# Recognizing a charged helical surface with an antibody Fv

A protein surface that mixes charged, polar and nonpolar groups poses a problem of exchange: polar groups stripped of water need new partners, while hydrocarbon needs close-fitting cover. Here the surface belonged to an HTH crp-type domain-containing protein from Corynebacterium glutamicum. The structures and outcomes are model predictions, none of them tested by experiment.

Target sequence: MQQHPTSTVEQRVAAALQHLDAKLGQIRQDGSSLLQVRLRRDDVAGMAGTTVESASRAMARMKKTGVIDSGREWIAITNHQALADLVAGL

Starting Fv: VH: QVQLVESGGGVVKPGGSLRVSCVVSGFTFSSYDMHWVRQAPGKGLEWVSSIDEDSDDINYAESVKGRFTISRDNAKNSLYLQMNSLRAEDTAVYYCARLALGTSPSYRDSPWGQGTLVTVSS VL: QAVVTQPPSVSGAPGQRVIISCTGSGSNSGRVYLVHWYQQLPGTAPKLLIYGNSNRASGVPDRFSGSKSGTSASLAITGLQAEDEADYYCQSLTLSGVVVFGGGTKLTVL

Backbone model:
């Protein structure tokens, strides 16, 4: 059973990014996945069922810890295992 | 010229309270996470607490959770640490710091203050 | 809880190479994803040497280098000089938002 009674904003944002990676990710030579589509913060917030501010804060922490990198028109998943750990609540 | 200047250290009895402060200049304070890091005499560095730009993401070391409160005033370029229920093991130099985070070139510098000494003794 | 472990001391003669390790351990949160390195000279605040595993901070000579493999990170210092005698700390940010420092490594130049 897929149960989310207490999933955190970080878990839901991580799950949203993992979902986007599966659909849109392109593996680069260094093993990272590049999402080459422009994604607005409110798009990720909507997928995660949270506010833009909360999603942005979660993504900022993911960037600070090296889970993702990002720029104006791209997101890269730089550590897939770390992203999976966030989804799992670890 | 980057400066982080801590103040408010002193001697306090166990169970007492103390507030230390840090005034920042030389970089855009409101754009960065800020940290308190402490160092007991003759010992290593111990992270105490962090606060992000907007005070939305606040974290504490387990050893201080429930007793210490970090805060910031971006209009005054100031970082604060309210320390309550102080214990002997809280004796340390308390540093105000901007720690390195991520791989961004904006974090290629990590300014620290000179520290302020807090002594908890009977 | 997240723990990173450093050797308590290392030593080398002038001109030699030394390596200081930083190894993550403990629970899942002990995974070390990005490691930063600081130098603390006696009586001073720490100074950033390496950020994001391998990037040198401003003004740091290229004889200081960082690397990471798996749960272990290393700071290498080549061409060892007397002024390198200091304490060295690794630091990381965990996925839970907690910062961890290693216990520090005292480098002695012989």
């Amino acid at each position: 059973m897929q149960q989310h009674p207490t999933s955190t904003v970080e878990q839901r944002v991580a799950a949203a990014l993992q979902h986007l990676d599966a659909k849109l990710g392109q593996i680069r030579q260094d093993g990272s996945s590049l999402l080459q589509v422009r994604l607005r913060r409110d798009d990720v917030a909507g997928m995660a069922g949270t506010t833009v501010e909360s999603a942005s804060r979660a993504m900022a922490r993911m960037k600070k810890t090296g889970v993702i990198d990002s720029g104006r028109e791209w997101i890269a998943i730089t550590n897939h295992q770390a992203l999976a750990d966030l989804v799992a609540g670890l | 010229q980057v400066q982080l200047v801590e103040s408010g250290g002193g001697v306090v009895k166990p169970g007492g309270s103390l507030r230390v402060s840090c005034v920042v200049s030389g970089f855009t304070f409101s754009s960065y996470d800020m940290h308190w890091v402490r160092q007991a005499p003759g010992k290593g560095l111990e992270w105490v607490s962090s606060i992000d730009e907007d005070s939305d993401d606040i974290n504490y070391a387990e050893s201080v959770k429930g007793r210490f409160t970090i805060s910031r005033d971006n209009a005054k370029n100031s970082l604060y640490l309210q320390m309550n229920s102080l214990r002997a093991e809280d004796t340390a130099v308390y540093y105000c710091a901007r720690l390195a985070l991520g791989t961004s070139p904006s974090y290629r510098d990590s300014p620290w203050g000179q520290g302020t000494l807090v002594t908890v003794s009977s | 809880q997240a723990v990173v472990t450093q050797p308590p001391s290392v030593s080398g003669a002038p001109g030699q190479r030394v390596i200081i390790s930083c190894t993550g351990s403990g629970s899942n949160s002990g995974r070390v994803y990005l490691v930063h390195w600081y130098q603390q000279l006696p009586g001073t605040a720490p100074k950033l040497l390496i950020y994001g595993n391998s990037n040198r901070a401003s003004g740091v000579p290229d004889r200081f280098s960082g690397s990471k493999s798996g749960t272990s990170a290393s700071l290498a210092i080549t061409g060892l000089q007397a002024e390198d005698e200091a304490d060295y700390y690794c630091q990381s940010l965990t996925l839970s938002g907690v910062v961890v420092f290693g216990g520090g490594t005292k480098l002695t130049v012989l």

Numbering is sequential along each chain rather than by an antibody scheme. Binder residues are labelled VH or VL, and unlabelled residues are the target's.

The site comprised a basic helical stretch (R57 to T65), a loop and strand (G66 to D69), and a region around a second helix (T78 to L90). VH initially faced R61 and K64, while VL stretched from R61 to L90.

## Round 1

The changes were VH N59F and VH L101V. The asparagine had grazed R61, and the leucine had rested on K64.

The variant was predicted to bind about as well as the starting design, which remained the running best. Both new residues kept similar contacts, though VL S96 lost a backbone hydrogen bond to R61. Apparently neither found much new surface to cover.

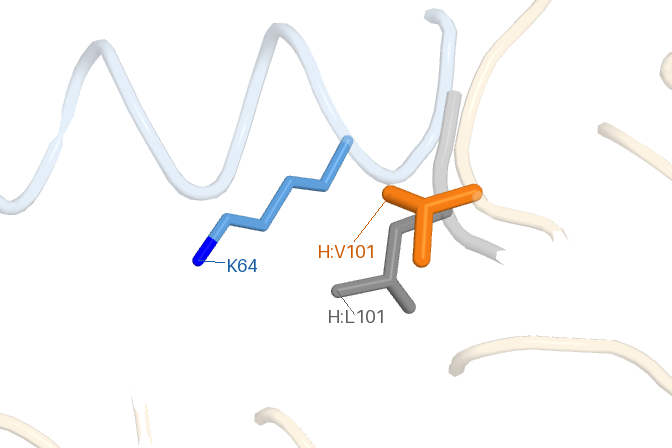
VH L101V beside K64, with the old side chain gray, the new one orange and target residues blue. Each close-up shows one of several predicted models, with close polar atoms joined by dashes; the discussion ignores those that don't recur across predictions.

## Round 2

VH D57W replaced a salt bridge partner of R61, and VH Y107Q replaced a tyrosine that had brushed K64.

For predicted binding, the pair was strongly beneficial and was carried forward. VH W57 lay against R61 and K64, while VH Q107 made no lasting contact. VH E53 gained a salt bridge to K64, and VL N28 left L90. An indole can cover the hydrocarbon stems of arginine and lysine, a plausible source of the gain, although the tryptophan was not tested alone.

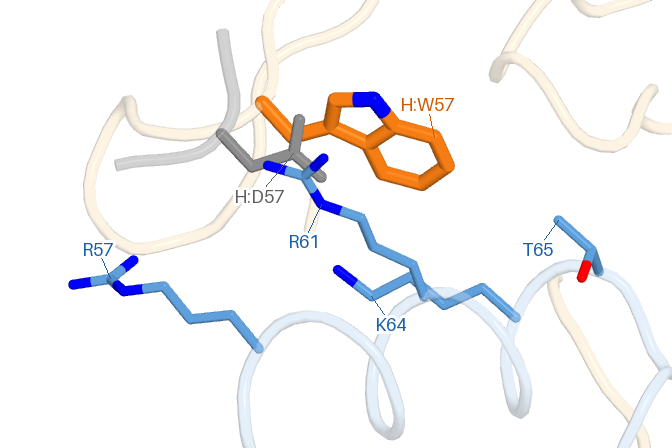
VH D57W with R57, R61, K64 and T65.

## Round 3

VL R31M, VL L34E, VL L93V and VL L95F came together. The arginine had paired with D85 and touched Q81. The leucines had covered, respectively, T65 and G66, K64 and T65, and D85 and L86.

Of the two designs, the running best was predicted to bind far better. The variant had no reliable pose. Removing a salt bridge while reshaping the nonpolar contacts may have been too disruptive.

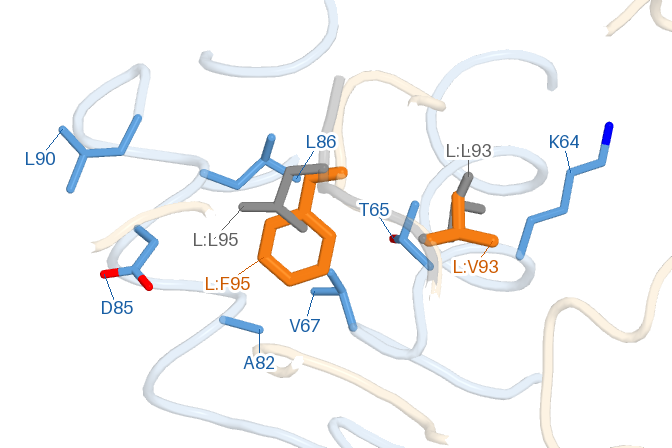
VL L95F and VL L93V laid onto the earlier pose, near K64, T65, D85 and L86.

## Round 4

This round combined VH D56E, VH L101P, VL N28S and VL L93I. The aspartate had formed salt bridges with R57 and R61, and the asparagine a hydrogen bond with D85. Both leucines had touched K64, with VL L93 also reaching T65.

Binding was predicted to be looser than for the running best. The glutamate only skimmed the arginines, the proline lost steady contact, the serine met L90 and the isoleucine kept T65. Reduced contact along the basic helix was a possible cause.

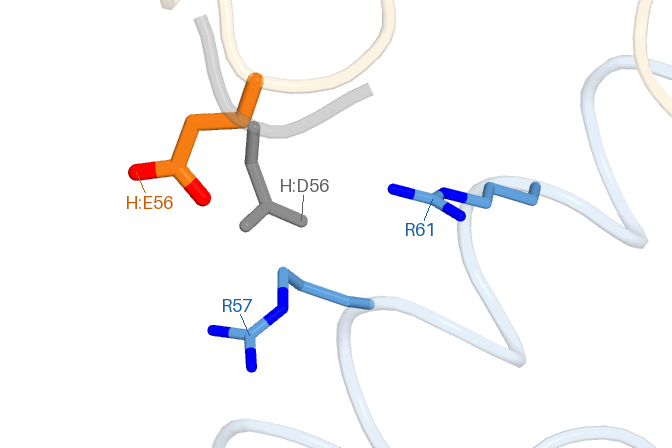
VH D56E with R57 and R61.

## Round 5

VH G102S altered a glycine whose backbone had hydrogen-bonded to that of K64, and VL T94V altered a threonine at the edge of T65.

These changes were strongly detrimental to predicted binding. The serine merely brushed K63, the valine stayed peripheral, and VL L34 slipped off T65. Glycine permits backbone shapes that other residues resist, so the loop may have been strained.

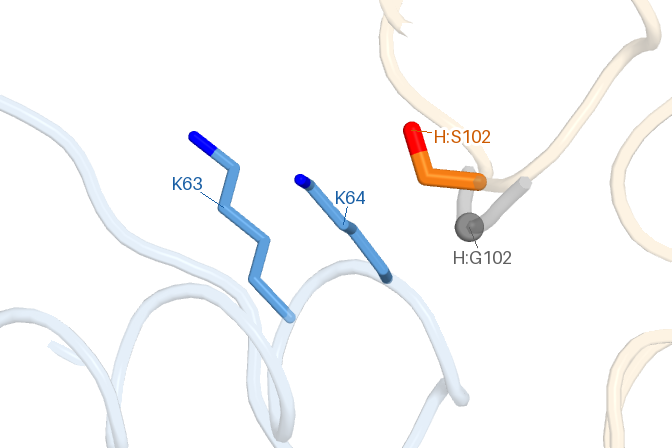
VH G102S with K63 and K64.

## Round 6

VH D56E was joined by VL Y33Q, VL T94I and VL L95I. The aspartate had paired with R57 and R61, and the tyrosine had covered A82 and hydrogen-bonded to D85. The threonine had grazed T65, and the leucine had touched D85 and L86.

Between variant and running best, the prediction favored the running best. The variant docked differently, with VH E56 at Q2, VL Q33 on V37 and R38, and VL I95 among L20, V37, L39 and D43. The shift suggested a weakened hold on the original site.

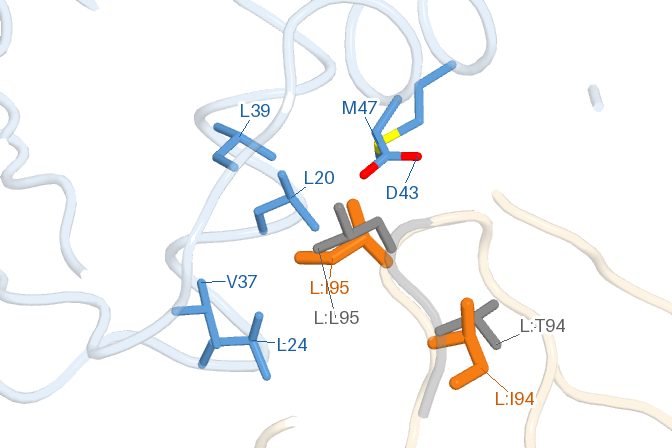
VL L95I and VL T94I near L20, V37, L39 and D43, with the old binder laid onto the new pose.

## Round 7

The changes were VH L101V, VL L34N, VL L93I and VL T94L. The leucines had covered, in order, K64, T65 and G66, and K64 and T65. The threonine had lain just beside T65.

The variant was predicted to bind more tightly and became the running best. VL N34 hydrogen-bonded to N79 and the G66 backbone, VH V101 covered K64 and T65, VL I93 touched T65, and VL L94 remained marginal. VH S104 gained a hydrogen bond to D69, while VH G102 lost its backbone bond and VH D56 its bridge to R61.

An amide can satisfy polar groups that leucine only covers, which may have helped. The valine had shown no benefit in the round 1 combination.

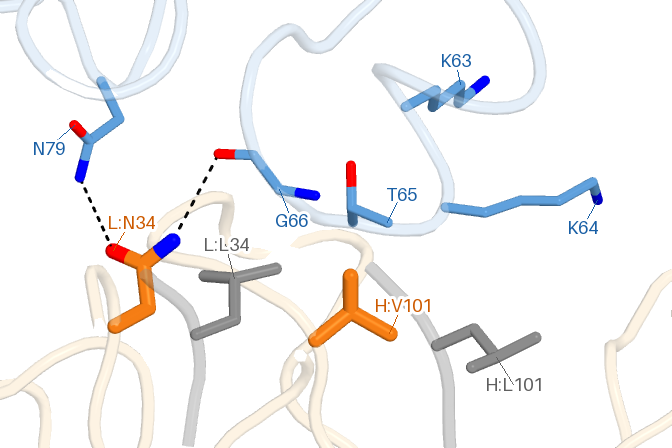
VL L34N and VH L101V with K64, T65, G66 and N79.

## Round 8

VH V101M accompanied VL R31S, VL Y33H and VL L95Y. The valine had covered K64 and T65, the arginine had paired with D85, and the leucine had touched L86. The tyrosine had lain across Q81, A82 and D85, hydrogen-bonding to N79 and D85.

For modelled binding, this set was highly unfavorable. The methionine kept only K64, the serine disengaged, and the histidine held N79 and A82 but not D85. VL Y95 added E10, R61 and M62, but this wider reach apparently could not offset the losses, notably at D85.

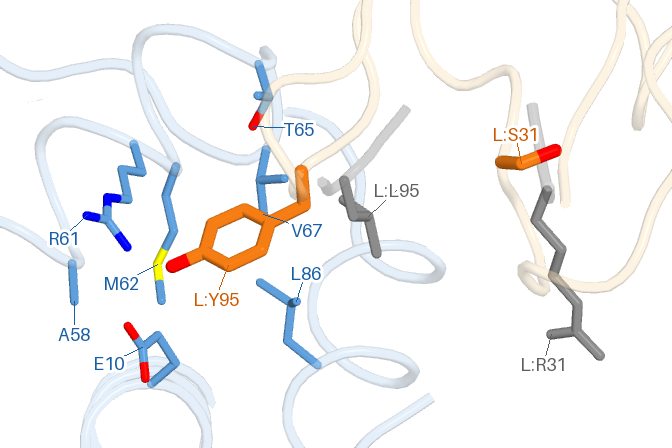
VL L95Y and VL R31S with E10, R61, M62 and L86.

## Round 9

VH D56E, VH W57T, VL R31N and VL L95M were combined. The aspartate now only grazed R61, whereas the tryptophan spanned R61, K64 and T65. The arginine had held D85, and the leucine L86.

The running best was by far the better predicted binder of the two. No dependable pose emerged, perhaps because both ends of the interface had been weakened at once.

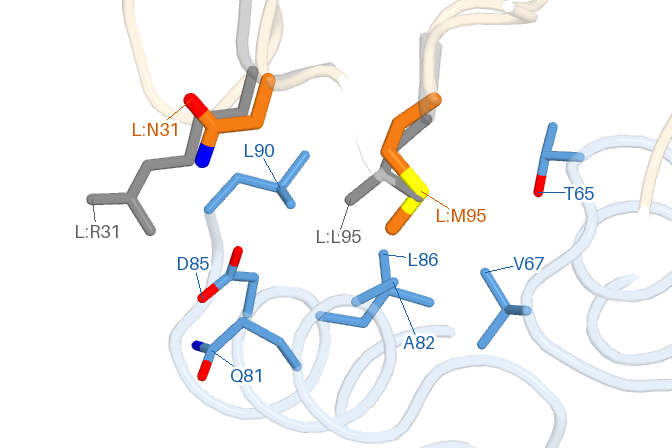
VL L95M and VL R31N near D85 and L86.

## Round 10

VH W57D restored the original aspartate where tryptophan had covered R61, K64 and T65. VL R31N replaced the salt bridge partner of D85.

Predicted binding was much looser than for the running best. VH D57 formed salt bridges with R61 and K64, but VL N31 found no steady partner. Exposed ion pairs compete with water and may have been a poor substitute for aromatic cover, though the lost D85 bridge could also explain the decline.

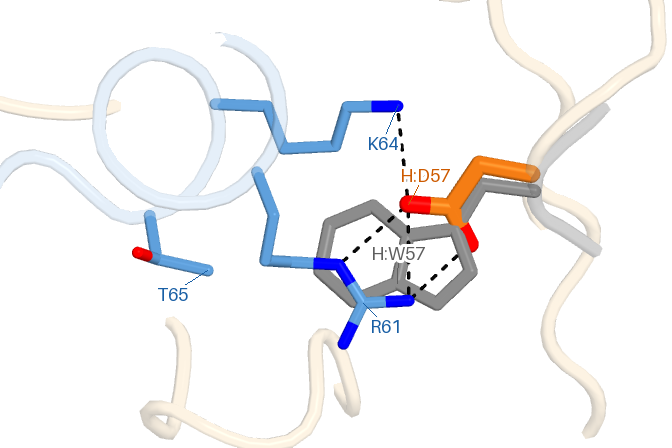
VH W57D with R61, K64 and T65.

## Round 11

This round brought VH D56G, VH V101P, VH S104L and VL Y33F. The aspartate had brushed R61, and the valine had covered K64 and T65. The serine had hydrogen-bonded to D69, and the tyrosine, lying along the second helix, to D85.

The combination was predicted to harm binding severely, and its pose was uncertain. Removing hydroxyls from beside both target aspartates may have contributed, as may proline's constraint on the loop.

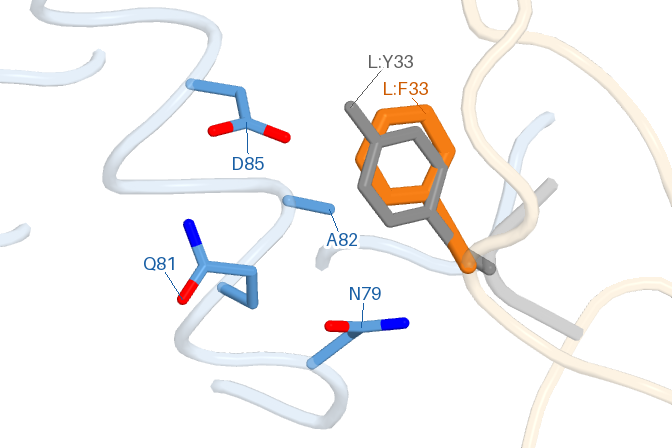
VL Y33F with N79, Q81, A82 and D85.

## Round 12

The changes were VH D52T, VH S106A, VL I93A and VL L95F. The old residues had, respectively, touched K64, hydrogen-bonded to D69, covered T65 and covered L86.

Of the two designs, the running best had much stronger predicted binding. The variant could not be placed with confidence. The alanines removed a hydroxyl and nonpolar bulk, both possible costs.

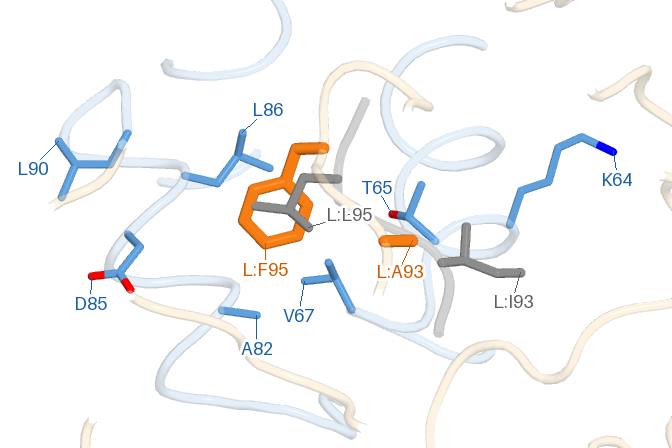
VL L95F and VL I93A near T65 and L86.

## Round 13

VH D33N neutralized a salt bridge partner of K64, and VL L95G removed the side chain resting on L86.

The variant was expected to bind far more loosely than the running best and lacked a credible pose. Glycine may have left L86 uncovered and loosened the loop, but its effect could not be separated from the asparagine's.

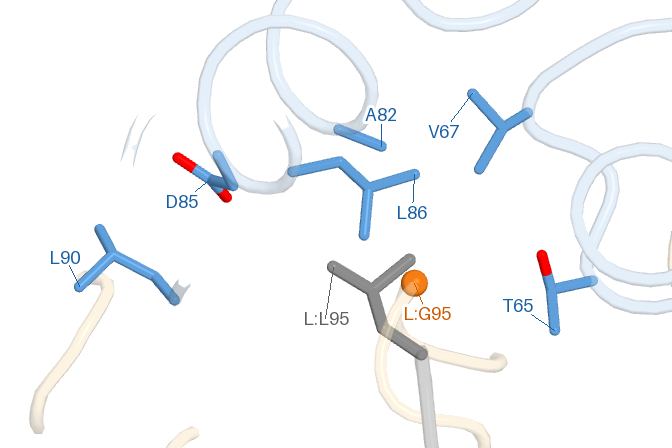
VL L95G near V67, D85 and L86.

## Round 14

VH D33T, VH E53D, VH T103S and VL V98R came together. Both acids had formed salt bridges with K64, the threonine had grazed T78, and the valine had made no lasting contact.

For predicted binding, the set was beneficial, and it became the running best. VH T33 only brushed K64, but VH D53 kept its bridge and VH D52 gained one. VH S103 stayed marginal, and VL R98 did not engage the target. The rearranged acids may have suited the lysine better, though the contacts did not clearly explain the gain.

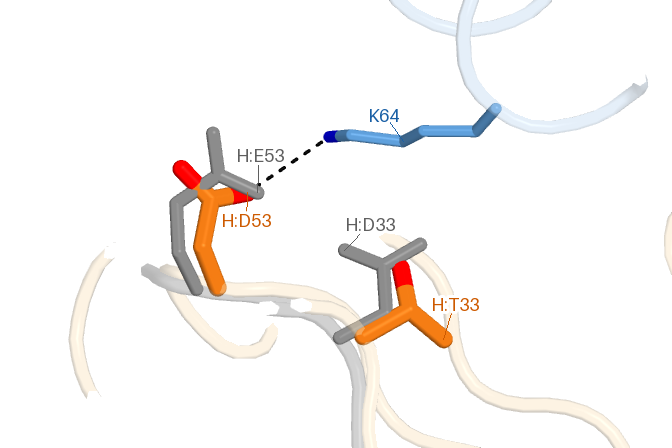
VH D33T and VH E53D with K64.

## Round 15

VH V101D, VH S103Y, VH S106Y and VL L95T were combined. The valine had covered K64 and T65, and the leucine L86. The first serine had grazed T78, and the second had hydrogen-bonded to D69.

Compared with the variant, the running best was predicted to bind far better. The variant's pose was unresolved. Placing a charge at a packing position and crowding the loop with tyrosines were possible causes.

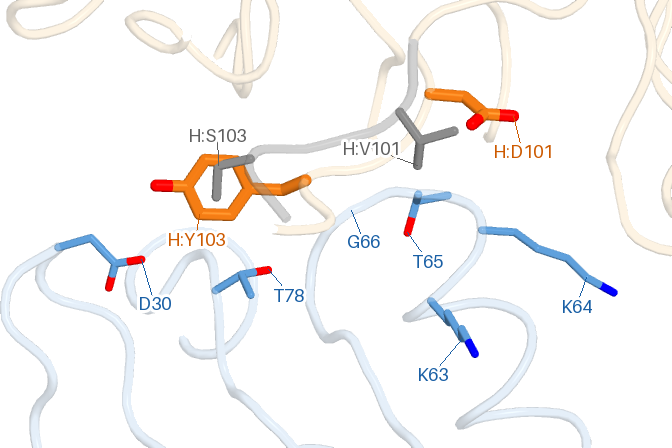
VH S103Y and VH V101D laid onto the earlier pose, near K64, T65 and T78.

## The resulting design

The best design came from round 14 and retained the changes of rounds 2 and 7. Its predicted binding was far better than the start's, with a confidently modelled interface.

Final Fv: VH: QVQLVESGGGVVKPGGSLRVSCVVSGFTFSSYTMHWVRQAPGKGLEWVSSIDDDSDWINYAESVKGRFTISRDNAKNSLYLQMNSLRAEDTAVYYCARLAVGSSPSQRDSPWGQGTLVTVSS VL: QAVVTQPPSVSGAPGQRVIISCTGSGSNSGRVYNVHWYQQLPGTAPKLLIYGNSNRASGVPDRFSGSKSGTSASLAITGLQAEDEADYYCQSILLSGRVVFGGGTKLTVL

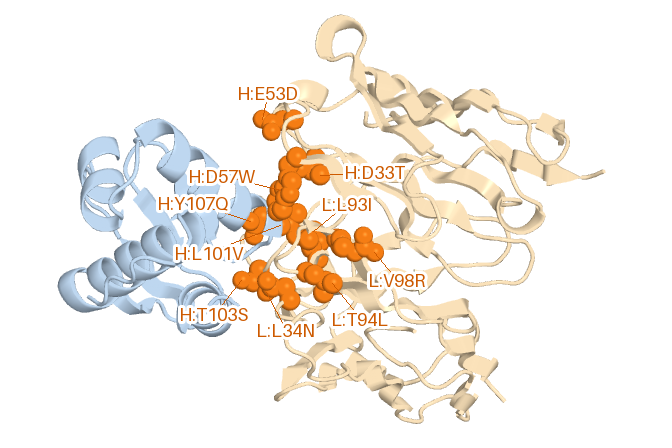
The final complex, with the target pale blue, the binder pale orange and side chains that differ from the start as orange spheres.

## What the target asked of a binder

The predictions favored surrounding K64 with both charge and hydrocarbon. VH D52 and VH D53 paired with its amine, while aromatic VH W57 and compact VH V101 covered it and T65. VH D33 proved replaceable in that setting. VL I93 added nonpolar contact at T65.

Nearby, the favored partners were polar: VH S104 and VH S106 for D69, VH Q107 for the K63 backbone, and the amide of VL N34 for G66 and N79. Along the second helix, the predictions favored cationic VL R31 and the ring and hydroxyl of VL Y33 at D85, with aliphatic VL L95 on L86.

Every variant that replaced VL R31, VL Y33, VL L95, VH W57 or VH G102 was predicted to bind worse, as were those with proline, methionine or aspartate at VH 101. These changes always came with others, so the predictions argued for avoiding them without establishing what each one cost.